Designing a minibinder for UPF0342 protein SAMN06264849_10187 from Melghirimyces

Target sequence: MSEENVYDKAHELARTIRSSEEWKALAKTWEDVDKNPEHRRYIEQFRELSMELQALQMQGKDPSQEKGEEWNRLLQKIQSDSTLSKYLESERRFGQLMADINRIVSGPVEELYKNSRGK

Starting binder sequence: SKPYEWPALLAIYIADRYGKDYAKGYIRKILKKSAKRRKLHKKVFSDKELRKKLSPENRKFLDELIEILDEIDNQ

Structure prediction before any mutation:
């Protein structure tokens, strides 16, 4: 068996991800969003505000009620539009794929610390 | 006034995008130091009117978040 290189396997994984149904759906639904400047603007605003709220929460700060309600209104708008909602669902499915992959690749480190101390 | 819904919806969005395990870790991290914020978030996560709008999977996820916050409160 040939010697294995972890970076070669990472590149193989990236190629497999690009051929996955989750990636294809994300790319297609994003293409549909990106064709319409209004749709693109809603998604961009939603992502920017999502990142702002998360950054504030991580700093232990309370975002203003106005900012939180603005985020909620954007989410509702996205969910009410078929093009935007298909993109958001595709983002969810791809996110779950990536979370599963991360769990697998993090296994060696998690196993190392699970076996330390106390057992 | 009425509980604001966005903290629960944001937690669900984070789980949707990064996975439930990541979202649970996120919630633990942002709320571990403030009992007042944990109390507020538990009220939001358990709000009946909000939960009526959510899928069974999302209601279960909010229950799991409440369990995490209860664990912190009991430490």
């Amino acid at each position: 068996m040939s010697e294995e290189n972890v970076y070669d396997k990472a590149h193989e994984l990236a190629r497999t991800i690009r051929s996955s149904e989750e990636w294809k759906a994300l790319a297609k639904t994003w293409e549909d969003v990106d064709k319409n400047p209004e749709h693109r603007r809603y998604i961009e605003q939603f992502r920017e505000l999502s990142m702002e709220l998360q950054a504030l929460q991580m700093q232990g700060k309370d975002p203003s009620q106005e900012k939180g309600e603005e985020w909620n209104r954007l989410l509702q708008k996205i969910q009410s539009d078929s093009t935007l909602s298909k993109y958001l669902e595709s983002e969810r499915r791809f996110g779950q794929l990536m979370a599963d992959i991360n769990r697998i690749v993090s296994g060696p480190v998690e196993e190392l610390y699970k076996n330390s101390r106390g057992k | 006034s009425k509980p604001y819904e966005w903290p629960a919806l944001l937690a669900i969005y984070i789980a949707d995008r990064y996975g439930k395990d990541y979202a649970k870790g996120y919630i633990r991290k942002i709320l571990k130091k403030s009992a007042k914020r944990r109390k507020l978030h538990k009220k939001v996560f358990s709000d009946k009117e909000l939960r009526k709008k959510l899928s069974p999977e999302n209601r279960k996820f909010l229950d799991e978040l409440i369990e995490i916050l209860d664990e912190i409160d009991n430490q």

All structures and binding outcomes here come from computation, and none is measured.

Mutant 1. Problem: What does K52E, in binder helix 4, do to the starting design? Solution: Predicted binding is essentially unchanged. Neither lysine nor glutamate keeps contact with the target, which may be why reversing the charge matters so little. The starting design remains the running best.

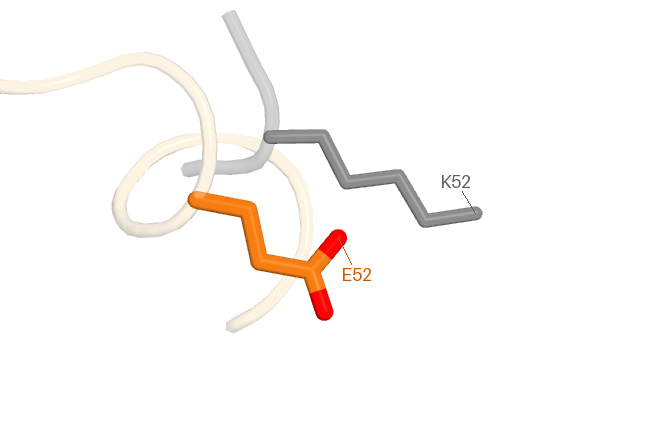
K52E, with no target residue near enough to draw; close-ups show the old side chain in gray, the new one in orange and target residues in blue. In every panel, a dashed line is a polar contact in that particular model; a bond that most other predictions lack is treated as absent in the text.

Mutant 2. Problem: How does L31G/K33Y/L40M, in binder helices 2 and 3, compare with the running best? Solution: It scores above it, and all three substitutions are carried forward. K33 has no lasting target contact, whereas Y33 lies against target M58, Q59 and G60 and hydrogen-bonds to the M58 backbone. Positions 31 and 40 stay off the interface. Binder Y22 gains a hydrogen bond to target Q54, and binder R37 one to the target G60 backbone, while binder L10 loses touch with Q54 and Y26 loses its bond to that residue's backbone. Tyrosine's broad ring and hydroxyl plausibly suit this helix end, but no substitution is tested alone.

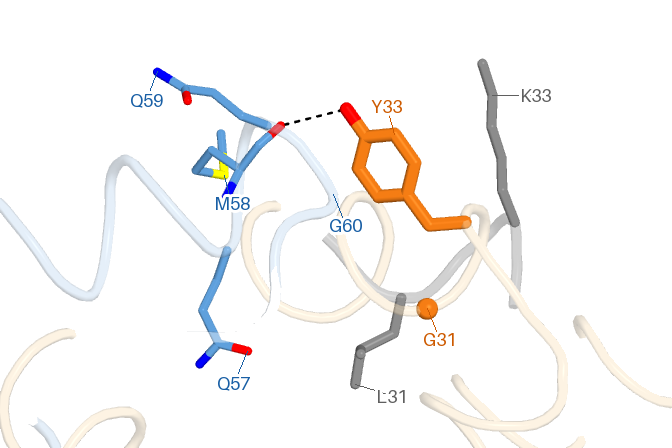
K33Y and L31G, with target Q57, M58, Q59 and G60.

Mutant 3. Problem: What follows from R37M in binder helix 3? Solution: It is predicted to diminish binding and is dropped. R37 forms a salt bridge with target D62, hydrogen-bonds to the G60 backbone and rests against G60 and K61. Methionine only grazes target Q57. Binder H41 gains a hydrogen bond to Q57, apparently too little to replace a charged hold on the target's loop.

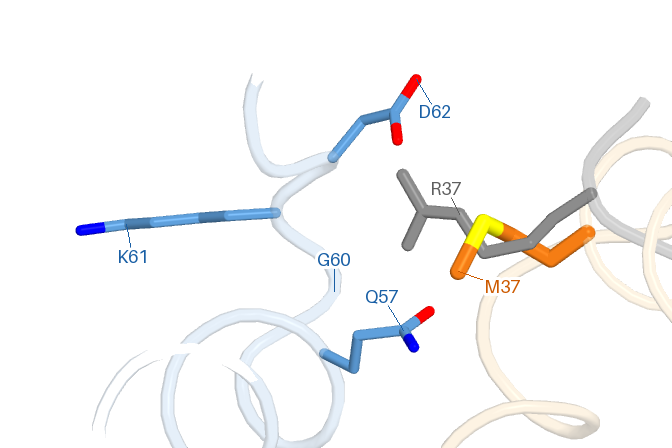
R37M, with target Q57, G60, K61 and D62.

Mutant 4. Problem: How does L10P, in binder helix 1, fare? Solution: It scores far below the running best, so leucine stays. L10 sits against target W71, but with proline no reliable binding arrangement emerges. Proline lacks the backbone NH that a helix needs, so it probably distorts helix 1 as well as removing a hydrophobic contact.

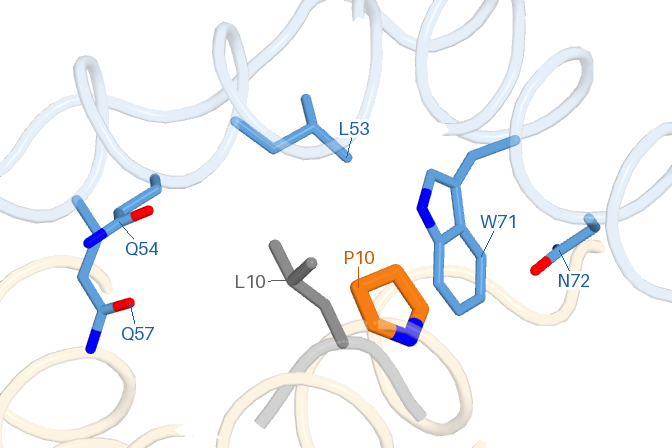
L10P, with target L53, Q54, Q57, W71 and N72.

Mutant 5. Problem: What is the effect of P56D in binder helix 5? Solution: It is predicted to boost binding and joins the running best. Neither residue holds a contact with the target, although binder Y13 now reaches target E91. Any benefit is presumably indirect, and the contacts do not establish its cause.

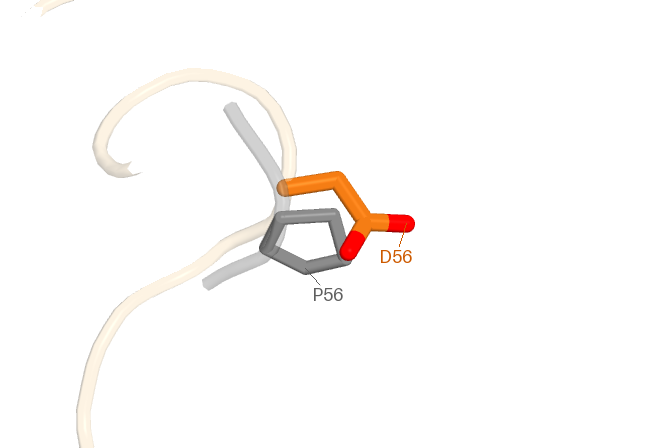
P56D, with no target residue near enough to draw.

Mutant 6. Problem: Where does R17Y, in binder helix 1, leave the design? Solution: The mutant scores below the running best and is set aside. Both side chains lie against target E91, but only arginine forms a salt bridge with it. The backbone hydrogen bond from binder D16 to target Q96 also disappears. This acidic spot seems to favor a positive partner over a neutral ring.

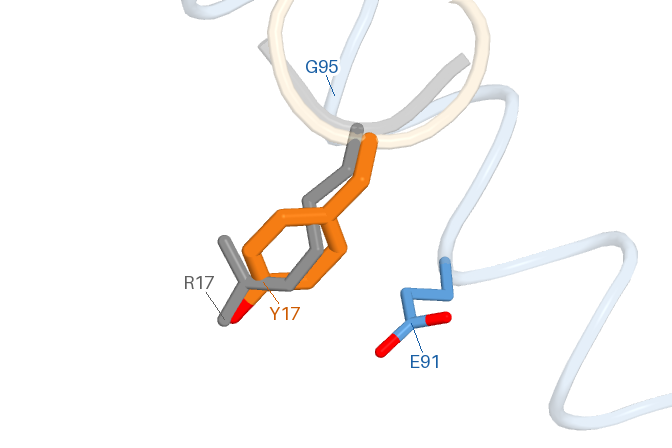
R17Y, with target E91 and G95.

Mutant 7. Problem: What happens with K29W in binder helix 2? Solution: It scores about level with the running best, which keeps K29. Lysine already leans on target M58. Tryptophan does too, adding a hydrogen bond to its backbone, and binder I30 also meets M58. These extra contacts bring no clear predicted gain.

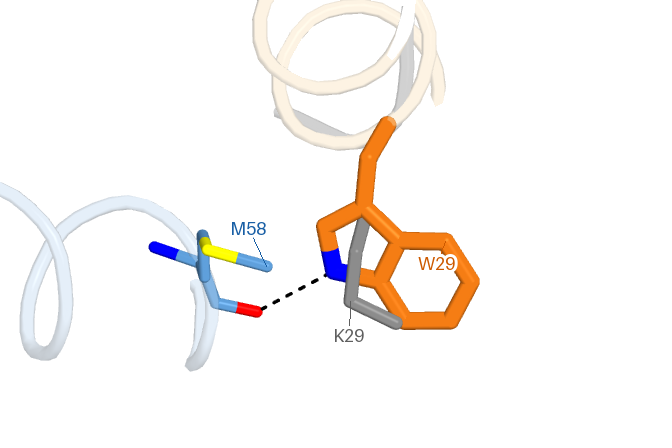
K29W, with target M58.

Mutant 8. Problem: How does E5R, in binder helix 1, affect predicted binding? Solution: It diminishes it, so E5 is retained. Glutamate only brushes target N72, and arginine finds no lasting partner. So faint a contact hardly explains the result. One possibility is that a negative charge better stabilizes the start of the helix.

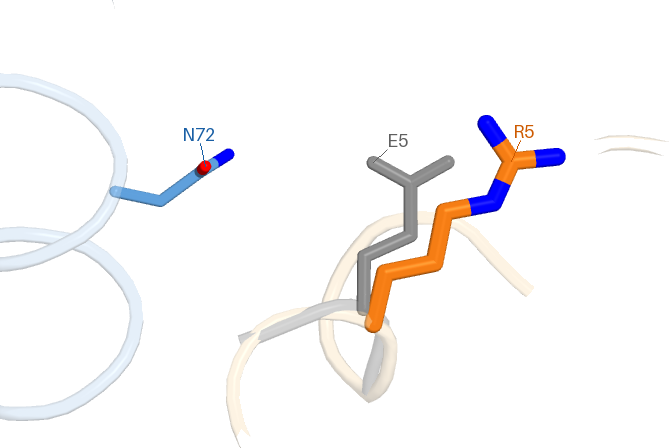
E5R, with target N72.

Mutant 9. Problem: What does A11M, in binder helix 1, do? Solution: This mutant scores above the running best and replaces it. Neither alanine nor methionine engages the target. Binder I30 gains contact with target M58, while binder Y13 loses target E91 and binder Y22 loses its hydrogen bond to target Q54. These mixed shifts leave the gain unexplained, though the larger side chain might help pack the binder itself.

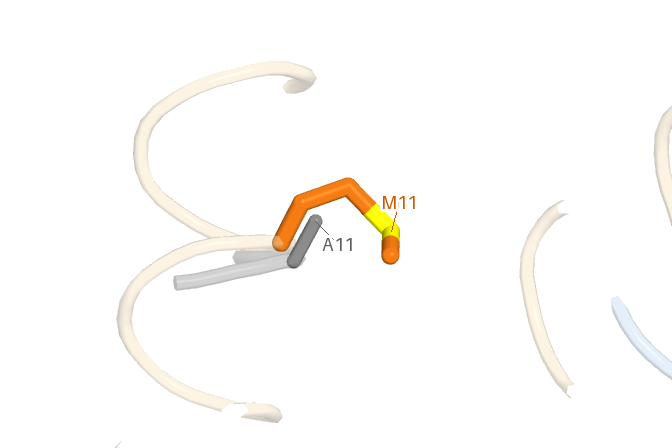
A11M, with no target residue near enough to draw.

Mutant 10. Problem: What comes of W6I/Y26M/Y33K in binder helices 1 and 2? Solution: The combination is predicted to diminish binding sharply and is discarded. In the running best, W6 nestles among target L53, P63, Q65, G68 and W71 and hydrogen-bonds to Q65. Y26 covers target Q54, Q57 and M58 and hydrogen-bonds to Q57, while Y33 holds target M58 through G60. The mutant has no dependable docked structure. Losing these aromatic rings together probably removes too much of the interface, but the blame cannot be apportioned.

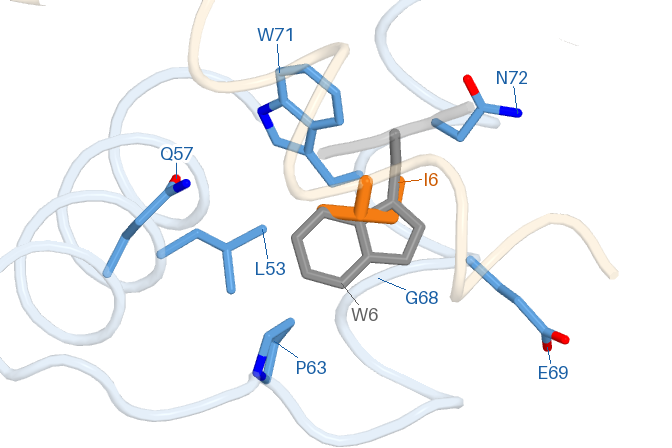
W6I, with target L53, Q57, P63, G68, W71 and N72.

Mutant 11. Problem: How does W6I/L10F/Y26L, in binder helices 1 and 2, compare? Solution: It scores far below the running best and is not kept. I6 reaches only target G68 and N72, giving up most of tryptophan's site. F10 keeps leucine's contacts with target L53 and W71 and adds Q54 and Q57. L26 still touches target Q57 and M58 but loses Q54 and the hydrogen bond to Q57. The backbone bonds from binder A15 and D16 to target Q96 vanish too. The smaller side chains at 6 and 26 are plausible causes, though no substitution is isolated.

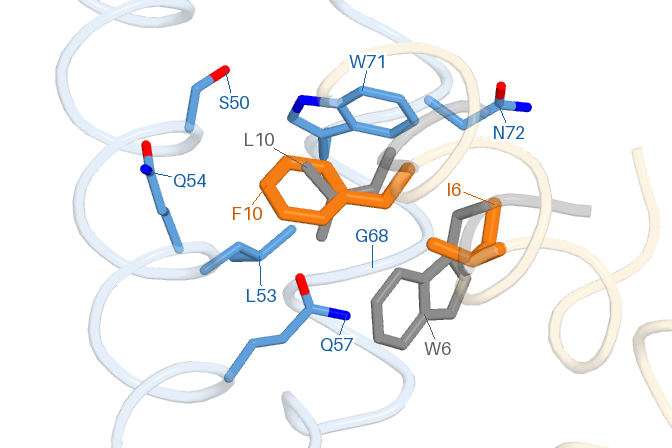
W6I and L10F, with target L53, Q54, Q57, G68, W71 and N72.

Mutant 12. Problem: What does Y18H, in binder helix 1, change? Solution: Predicted binding holds about steady, and Y18 stays. Tyrosine skims target Q54 and A99, and histidine skims only A99. The position appears too peripheral for the choice of ring to matter.

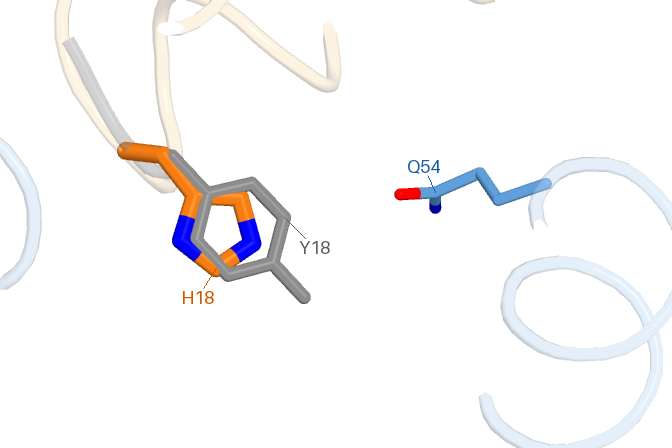
Y18H, with target Q54.

Mutant 13. Problem: How does R37K fare in binder helix 3? Solution: It scores roughly the same as the running best, which retains arginine. Lysine preserves the salt bridge to target D62, the contact with G60 and the hydrogen bond to its backbone, although binder I30 loses target M58. Either long, positive side chain seems to serve this loop.

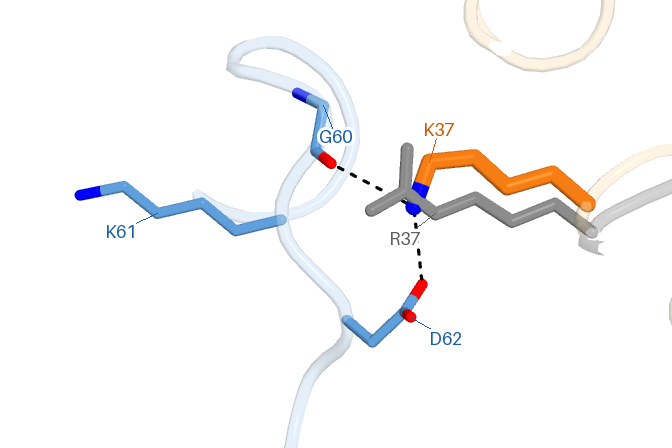
R37K, with target G60, K61 and D62.

Mutant 14. Problem: What about R37Q at the same binder position? Solution: Glutamine is predicted to diminish binding and is not adopted. It hydrogen-bonds to target D62 but forms no salt bridge and loses arginine's hold on target G60. Taken with methionine and lysine, this suggests that position 37 needs positive charge and reach, and that polarity alone falls short.

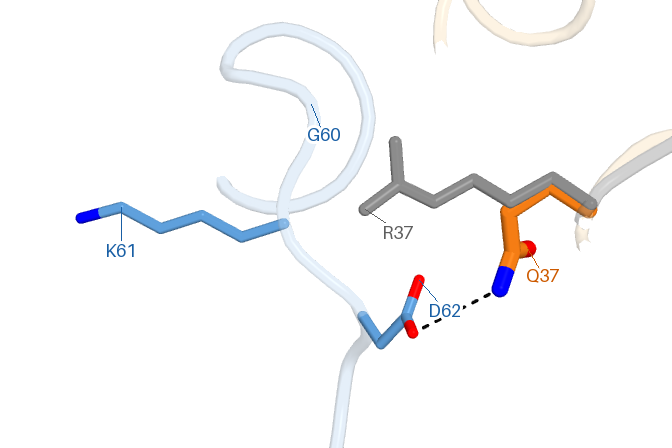
R37Q, with target G60, K61 and D62.

Mutant 15. Problem: What results from W6Y/Y26M/K29Y in binder helices 1 and 2? Solution: The mutant scores far below the running best and is abandoned. The binder docks differently. Y6 leaves the site around target W71 for S82 and S85. Positions 26 and 29 both leave target M58, with M26 landing on L53 and W71, and Y29 on P63 and G68. These new contacts appear to be a poor replacement, and the shift cannot be traced to one substitution.

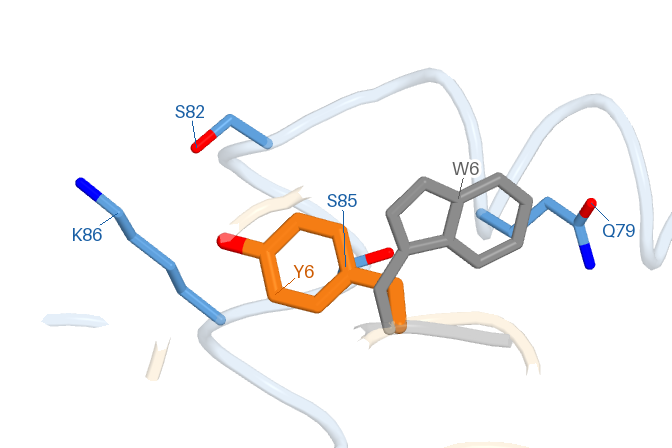
W6Y, with the old binder laid onto the new pose and target Q79, S82, S85 and K86 drawn.

Mutant 16. Problem: What does W6R alone do in binder helix 1? Solution: It is predicted to diminish binding greatly, so W6 stays. Tryptophan's contacts with target L53, P63, Q65, G68 and W71 give way to no trustworthy placement of the binder. A flexible, charged side chain probably cannot stand in for a broad ring in this largely nonpolar site. Here the loss follows from position 6 alone, which fits the results of the combinations that replace W6.

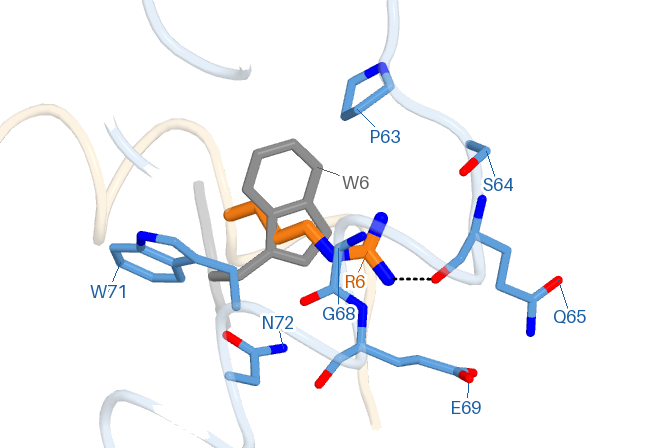
W6R, with target P63, Q65, G68, E69 and W71.

Mutant 17. Problem: What is the effect of Y4H in the binder's N-terminal loop? Solution: Predicted binding is much the same, and Y4 is retained. Histidine keeps tyrosine's contact with target Q65 and also touches and hydrogen-bonds to target E69. Binder W6 gains target E69, and binder R37 gains target K61. As with K29W, added contacts need not raise predicted affinity.

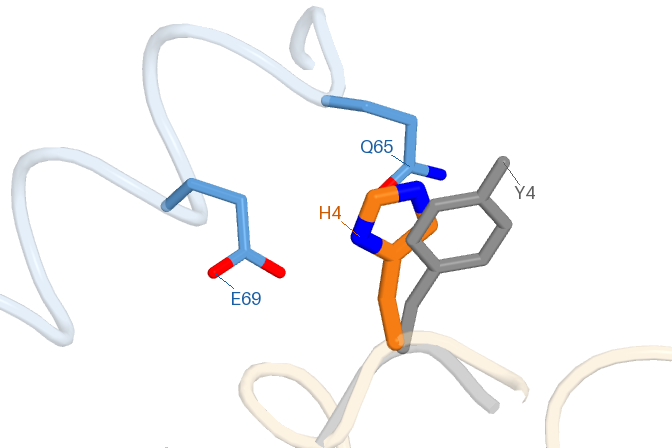
Y4H, with target Q65 and E69.

The best design overall is mutant 9, carrying A11M/L31G/K33Y/L40M/P56D. It scores far above the starting design, and its interface is predicted with confidence.

Final binder sequence: SKPYEWPALLMIYIADRYGKDYAKGYIRKIGKYSAKRRKMHKKVFSDKELRKKLSDENRKFLDELIEILDEIDNQ

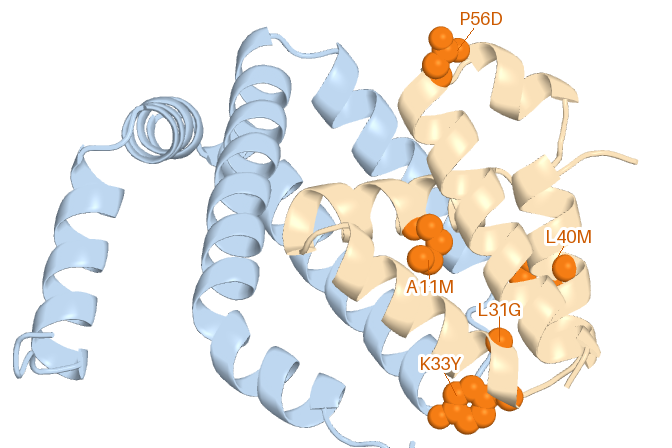
The final complex, with the target in pale blue, the binder in pale orange and the side chains that differ from the start as orange spheres.

Against this target, the predictions favor a hydrophobic face on binder helix 1. Tryptophan at 6 fills the site around target L53, P63 and W71, while L9, L10 and Y13 also cover W71. On binder helix 2, tyrosines at 26 and 33 combine packing with hydrogen bonds along target Q54 to G60, though neither is tested alone. Positive side chains are favored on either flank, with arginine at 17 for target E91 and arginine or lysine at 37 for target D62.

Binder positions 4, 18, 29 and 52 tolerate the single substitutions tried, while M11 and D56 improve predicted binding without steady target contact. The predictions argue against replacing W6, stripping several aromatic rings at once, placing proline at 10 or arginine at 5, and neutralizing positions 17 or 37.